# Editing a minibinder against a Mesorhizobium metal-sensing repressor

The target is a metal-sensing transcriptional repressor from an unclassified Mesorhizobium, possibly just one domain of it.

Target sequence: MELSNNHRPFAEKGLIADLHATALKISQMTSRCMAEGELSEDALCVVSKLGQRANYAIEAIREAHQRD

Starting binder: MARRRRRRRRRRELLEELLAILDRIQVAFTAIQTLAEELRQEYRALARSRGGSRREKRRAGRRIFRSLRRALQRAREGIQEYRDVMRRLEREA

The two are predicted to dock like this:
Amino acid sequence: MELSNNHRPFAEKGLIADLHATALKISQMTSRCMAEGELSEDALCVVSKLGQRANYAIEAIREAHQRD
Amino acid sequence: MARRRRRRRRRRELLEELLAILDRIQVAFTAIQTLAEELRQEYRALARSRGGSRREKRRAGRRIFRSLRRALQRAREGIQEYRDVMRRLEREA
Repeated sequence: MELSNNHRPFAEKGLIADLHATALKISQMTSRCMAEGELSEDALCVVSKLGQRANYAIEAIREAHQRD
Repeated sequence: MARRRRRRRRRRELLEELLAILDRIQVAFTAIQTLAEELRQEYRALARSRGGSRREKRRAGRRIFRSLRRALQRAREGIQEYRDVMRRLEREA
């Protein structure tokens, strides 16, 4: 009930927290790759997918602001 | 009437700022995605060459990792700015 009409304040805070967690995760993964001196295709694939997920979250936030 | 109009204008300015910040965050994450794909392609090229050493793979990756770090810094700065403006907008409510 509340979720359908309250996407703006509650969902947005969750999406911003997700963006922050995503940036932190990518930072941790890239730092590990640098420290170990190994390029890992799997890790880079995950970084690319995390970036895409962040952009989906950004689009959701923008859409919520523009609907109002 | 003047105070209500001024408050509405301030809220609209904050909302416009949020959208501009979102654009910058999106550019940063798009750059991260592109750079990660470039690294994957470079890794595959080095693996096929068979002449690559562990040191060469690390050197080739360091330049792109620096660019990834810069893009991540821009994303984190944008997220912090977004949170700051959001707090201002909530105070205006």

Every structure and outcome here comes from a computer model, and none has been confirmed by experiment.

## Round 1: I79L

What happens when Ile79, in the binder's second helix, becomes leucine? The design is predicted to bind more tightly. Both side chains rest against the target's Leu19 and His20, so the partners alone do not explain the gain. Leucine favors helices more than isoleucine does and may fit this spot more comfortably. The edited design becomes the parent, the running best on which the next edit is made.

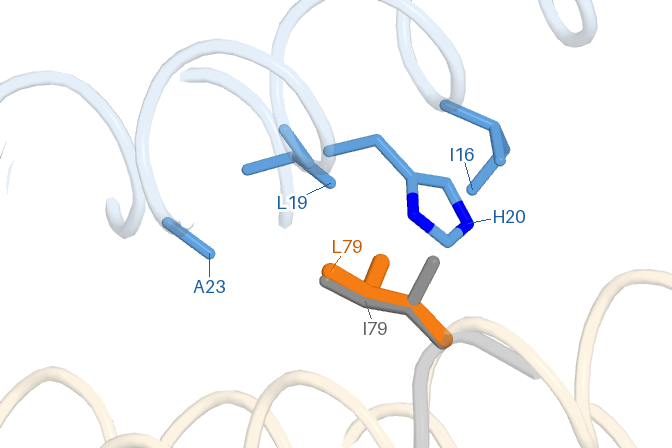
I79L beside the target's Ile16, Leu19, His20 and Ala23, with the old side chain gray, the new one orange and target residues blue. Dashes in these pictures mark polar contacts in a single prediction; the text goes by what most predictions agree on, which may be fewer bonds.

## Round 2: Y43R

How does arginine fare in place of Tyr43, in the binder's first helix? The model makes binding far more likely. Tyrosine only grazed the target's Leu39. Arginine hydrogen-bonds to that residue's backbone, lies against Ser40 and forms a salt bridge with Glu38. A long, flexible, positive side chain seems well suited to this acidic target loop. Y43R joins I79L in the parent.

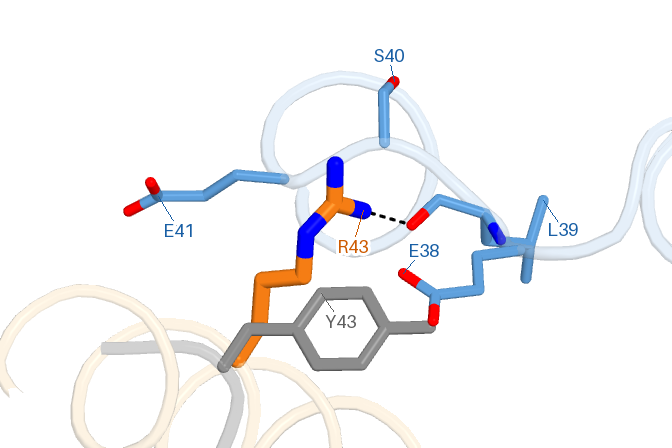
Y43R with the target's Glu38, Leu39, Ser40 and Glu41.

## Round 3: L72V

Does it matter if the second helix's Leu72 shrinks to valine? Predicted binding is about the same. Leucine touches the target's Ala23, Ile26 and Ser27, and valine keeps the last two. The binder's Phe29 and Ile32 add contacts, which may offset the loss. The parent keeps leucine.

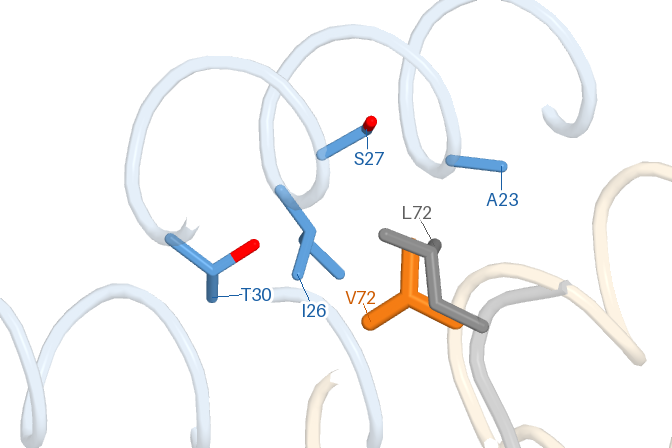
L72V with the target's Ala23, Ile26, Ser27 and Thr30.

## Round 4: R58Y

What follows from replacing Arg58, in the second helix, with tyrosine? The edit is predicted to destabilize the complex greatly. Arginine had no lasting contact, whereas tyrosine lies against the target's Met34 and Gly37. Meanwhile the binder's Phe65 loses the target's Thr30. The ring may nudge the helix out of place, or the lost positive charge may matter near the acidic loop. Arginine stays.

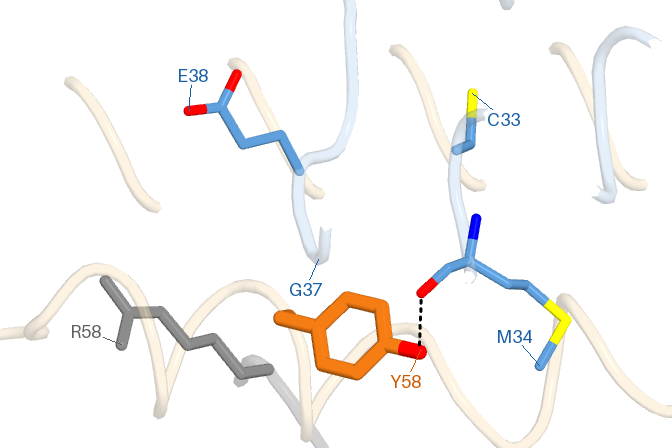
R58Y near the target's Cys33, Met34, Gly37 and Glu38, with the old binder overlaid on the new pose.

## Round 5: R76Q

What if Arg76, farther along that helix, becomes glutamine? The design is about as likely to bind as the parent, by the model. Either side chain only brushes the target's Ala23 and Ser27. The binder's Arg69 gains hydrogen bonds to the target's Thr30, Ser31 and the Ser27 backbone, without apparent benefit. The edit is dropped.

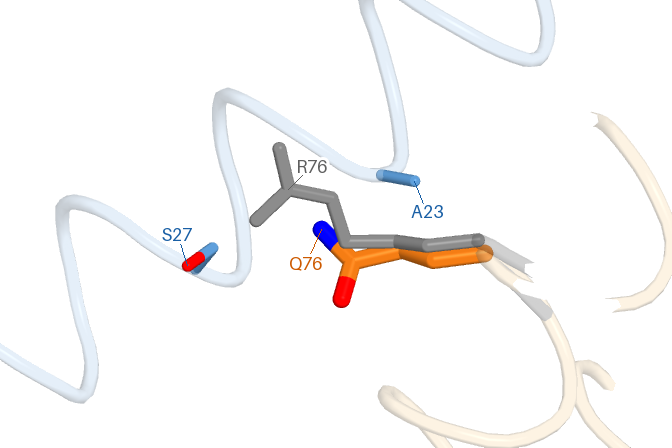
R76Q with the target's Ala23 and Ser27.

## Round 6: R69K

Can lysine stand in for Arg69 in the second helix? It can, with no real change in predicted affinity. Both residues are positive and make only glancing contact with the target's Met34, so there is probably little to gain or lose. The parent is unchanged.

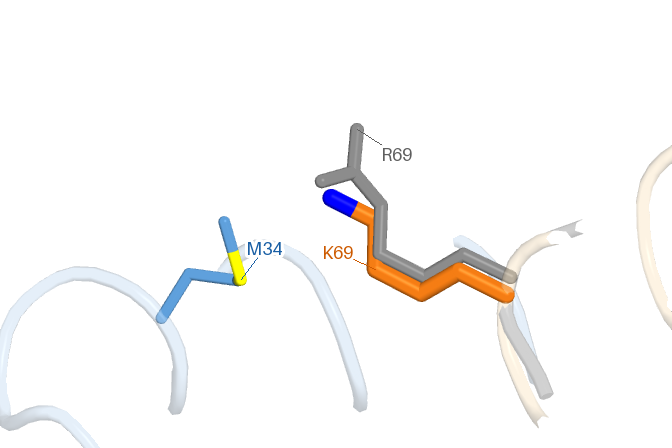
R69K with the target's Met34.

## Round 7: L15M

What does methionine do in place of the first helix's Leu15? The predicted stability of the complex holds level. Leucine skims the target's His65, and the more flexible methionine settles against it. Closer contact at this edge of the interface seems to count for little, and leucine remains.

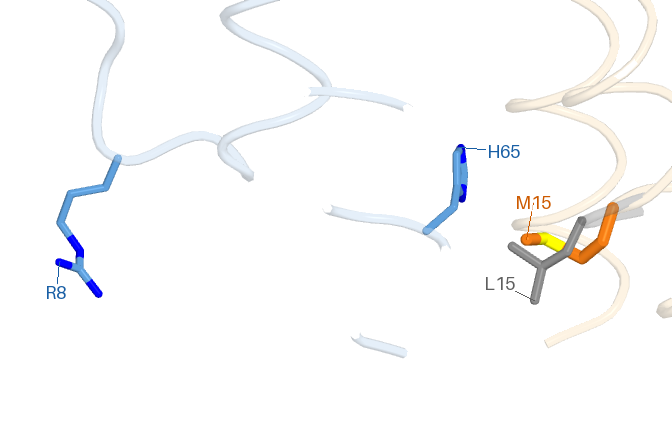
L15M with the target's Arg8 and His65.

## Round 8: L39S

How does the design respond when the binder's Leu39, in the first helix, becomes serine? It is predicted to bind more weakly. Serine still touches the target's Leu44, as leucine did, but a small polar group covers much less of a hydrophobic neighbor. That lost burial is the likely cost, and the edit is discarded.

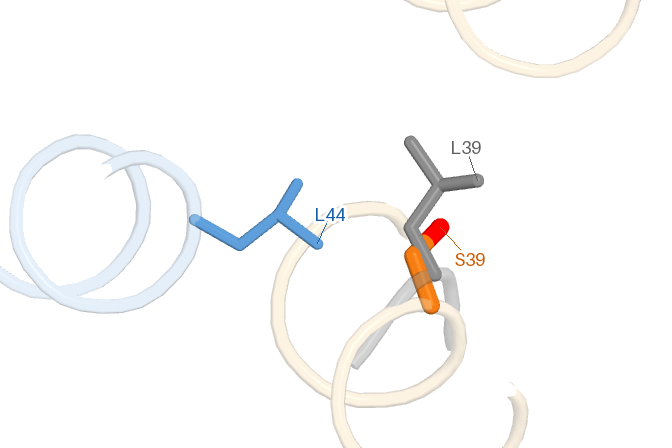
L39S with the target's Leu44.

## Round 9: A36F

What comes of enlarging the first helix's Ala36 to phenylalanine? Binding becomes far less likely, by the model. Alanine sits against the target's Val47 and Ser48, while the ring reaches Ile26, Leu39, Leu44 and Val47.

The surroundings suggest why that extra reach does not pay. The binder's Thr30 loses its hydrogen bond to the target's Asn55, and the binder's Gln33 shifts from the target's Ser48 and Gln52 to Gly51. The ring probably wedges apart closely fitted helices. Alanine is retained.

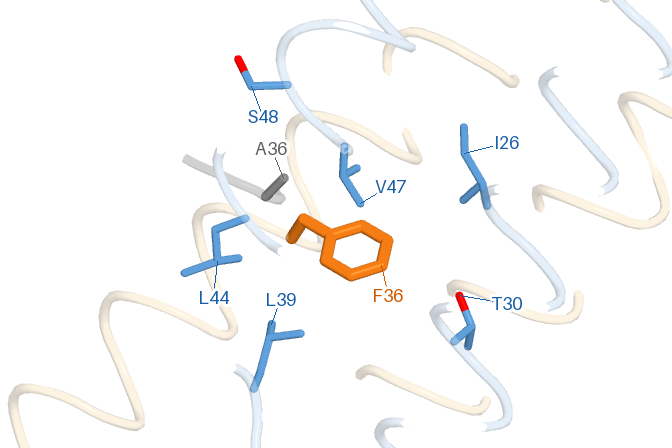
A36F among the target's Ile26, Thr30, Leu39, Leu44, Val47 and Ser48.

## Round 10: L22P

What is the effect of proline in place of Leu22, in the first helix? The change is predicted to destabilize the complex. Leucine nestles against the target's Ile58, Ile61 and Arg62, whereas proline loses Ile61 and hardly reaches the other two. Lost hydrophobic packing is a likely cause, and proline, lacking a backbone NH, may also strain the helix. The parent keeps Leu22.

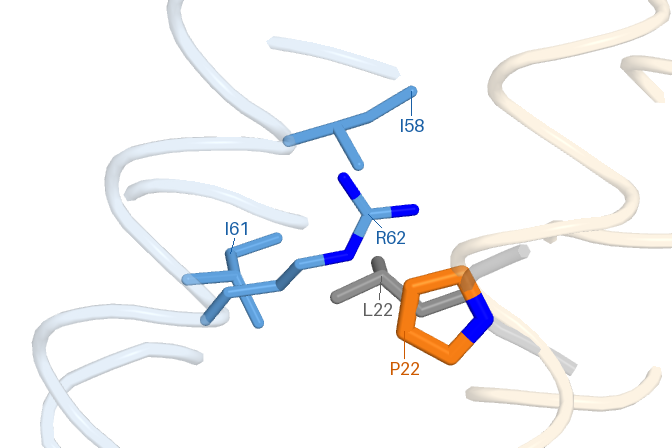
L22P with the target's Ile58, Ile61 and Arg62.

## Round 11: R43K

What happens if the binder's Arg43, introduced in round 2, becomes lysine? The model sees essentially no difference in binding. Lysine gives up the salt bridge with the target's Glu38 but keeps the hydrogen bond to the Leu39 backbone and the contact with Ser40. The bridge therefore looks dispensable, and the earlier gain more plausibly comes from what these two positive side chains share. Arginine stays.

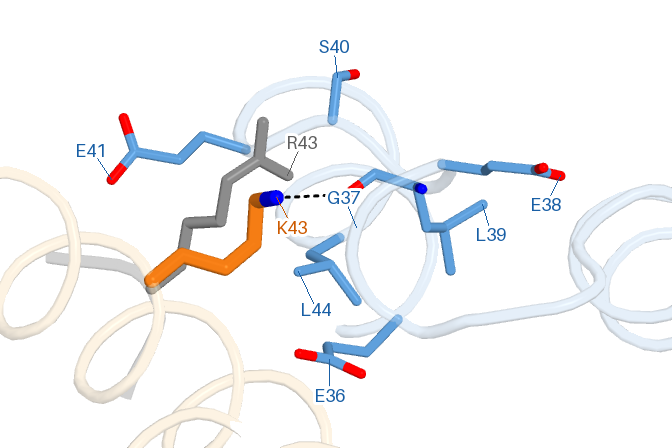
R43K beside the target's Glu36 through Glu41 and Leu44.

## Round 12: E90T

How does threonine compare with Glu90, near the end of the second helix? The two designs are predicted to bind about equally well. Glutamate forms a salt bridge with the target's Lys13, and threonine finds no regular partner. A charge pair at the rim may be worth little because water competes for both groups. The edit is not kept.

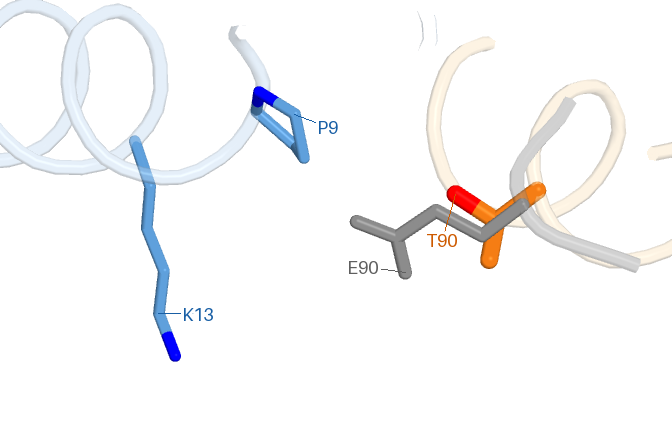
E90T with the target's Pro9 and Lys13.

## Round 13: F65T

What if the second helix's Phe65 becomes threonine? The model expects weaker binding. The ring spans the target's Thr30, Cys33 and Met34, but threonine manages only a light touch on Cys33. This largely nonpolar patch seems to need a broad hydrophobic cover, so phenylalanine remains.

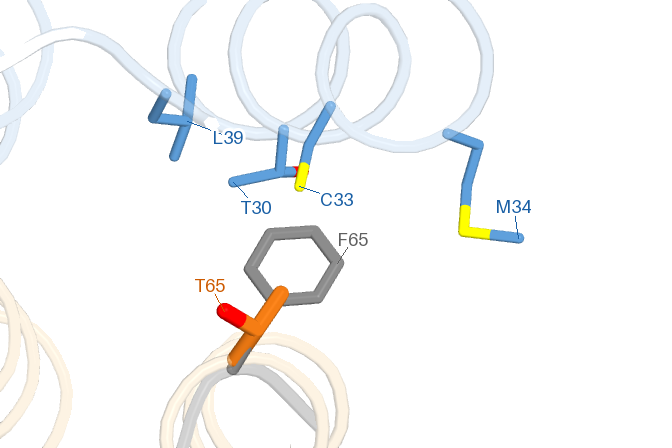
F65T with the target's Thr30, Cys33, Met34 and Leu39.

## Round 14: L22E

How does glutamate fare in place of the binder's Leu22? It makes the design less likely to bind, by the model. Glutamate keeps leucine's contacts with the target's Ile58 and Arg62 but loses Ile61. It also hydrogen-bonds to the target's His65, which loses its bond to the binder's Tyr82. Both glutamate and proline give up Ile61, suggesting that this site wants a hydrophobic side chain able to reach it. Leucine stays.

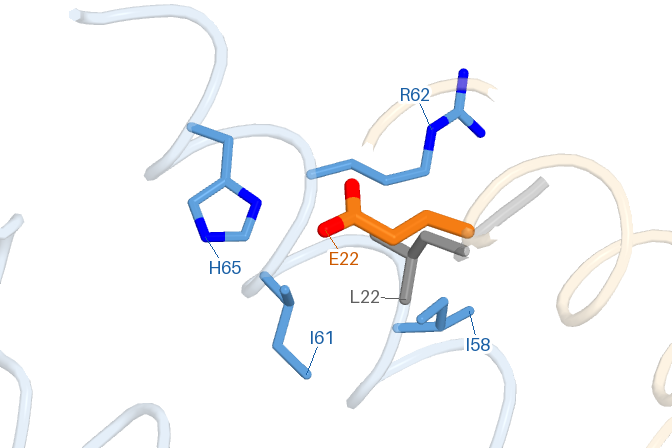
L22E with the target's Ile58, Ile61, Arg62 and His65.

## Round 15: L72F

What results from swapping the binder's Leu72 for phenylalanine? Much weaker binding is predicted. The ring meets the same target residues, Ala23, Ile26 and Ser27, while on the other helix the binder's Gln33 and Glu37 lose the target's Ser48. Since the smaller valine was tolerated, excess bulk shifting the binder is a reasonable inference. The edit is discarded.

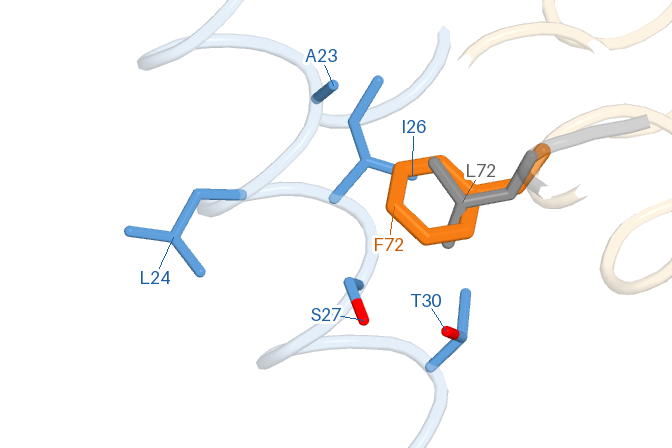
L72F with the target's Ala23, Leu24, Ile26, Ser27 and Thr30.

## Round 16: L18Y

What does tyrosine bring in place of the first helix's Leu18? The modelled complex is less stable. Leucine scarcely met the target's His65, whereas tyrosine lies against both Glu12 and His65 and hydrogen-bonds to each. The binder's Tyr82, however, loses its own bond to His65, as in round 14. The new tyrosine may be competing with a better-placed one. The parent keeps leucine.

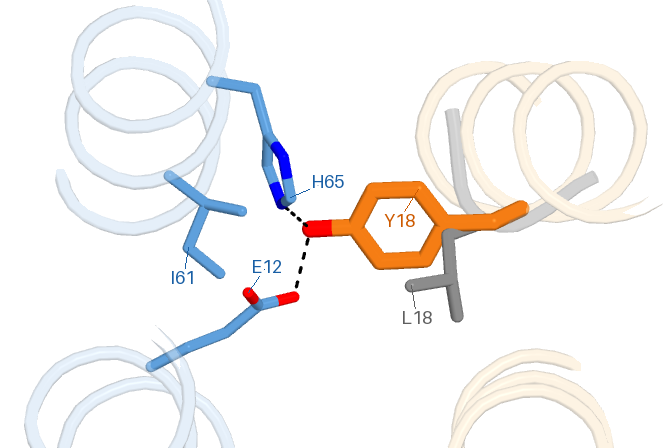
L18Y with the target's Glu12, Ile61 and His65.

## Round 17: R83D

What happens when the second helix's Arg83 becomes aspartate? The design is predicted to bind more tightly. Arginine simply leaned on the target's His20, while aspartate hydrogen-bonds to it. A short carboxylate is a natural acceptor for a histidine NH, which may explain the gain. The binder's Tyr82 also comes to rest against the target's Ile61. This edit is kept.

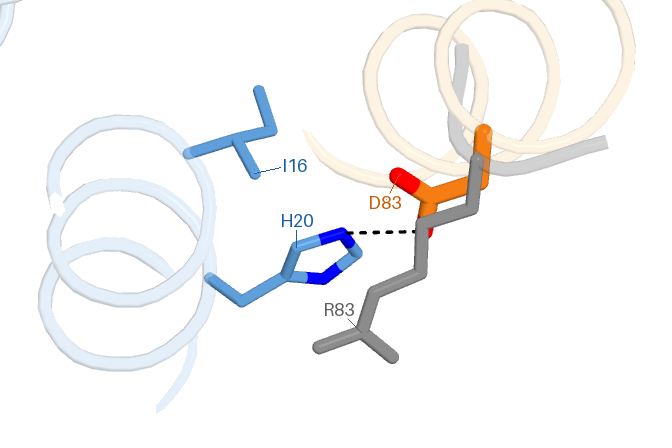
R83D with the target's Ile16 and His20.

## The design with I79L+Y43R+R83D

The best design carries I79L+Y43R+R83D. By the model, it is far more likely to bind than the starting design, and its interface is predicted with confidence.

Final binder: MARRRRRRRRRRELLEELLAILDRIQVAFTAIQTLAEELRQERRALARSRGGSRREKRRAGRRIFRSLRRALQRAREGLQEYDDVMRRLEREA

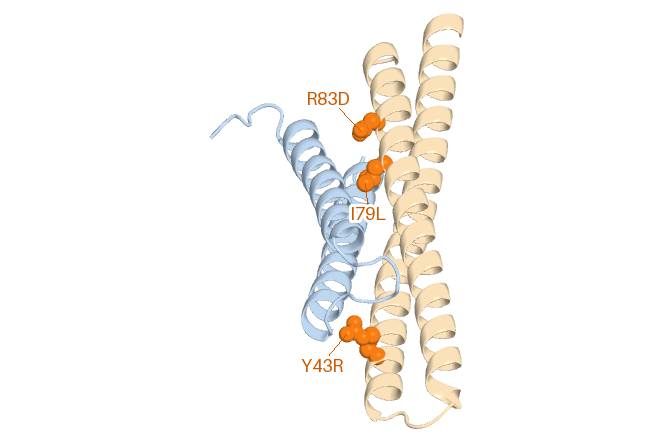
The whole final complex, with the target pale blue, the binder pale orange and the side chains that differ from the start as orange spheres.

## What this target wants from a binder

The predictions favor hydrophobic side chains sized to their sites. On the binder, that means Leu22 against the target's Ile58 and Ile61, Leu39 against Leu44, Phe65 over Thr30 and Cys33, and Leu79 against Leu19 and His20. Binder position 36 favors a small residue such as alanine, and position 72 accepts leucine or valine.

Among polar residues, the model favors arginine or lysine at binder position 43, reaching the target's Leu39 backbone, and aspartate at 83, facing His20. The final interface also pairs the binder's Asp23 with the target's Arg62, its Arg40 and Arg44 with Glu41, and its Tyr82 with Glu12 and His65, although these binder residues were never edited. Binder positions 15, 69, 76 and 90 each tolerate the one substitution tried.

The predictions argue against aromatic rings at binder positions 18, 36, 58 and 72, small polar residues at 39 and 65, and proline or glutamate at 22. New contacts seem most useful when they leave the surrounding fit intact.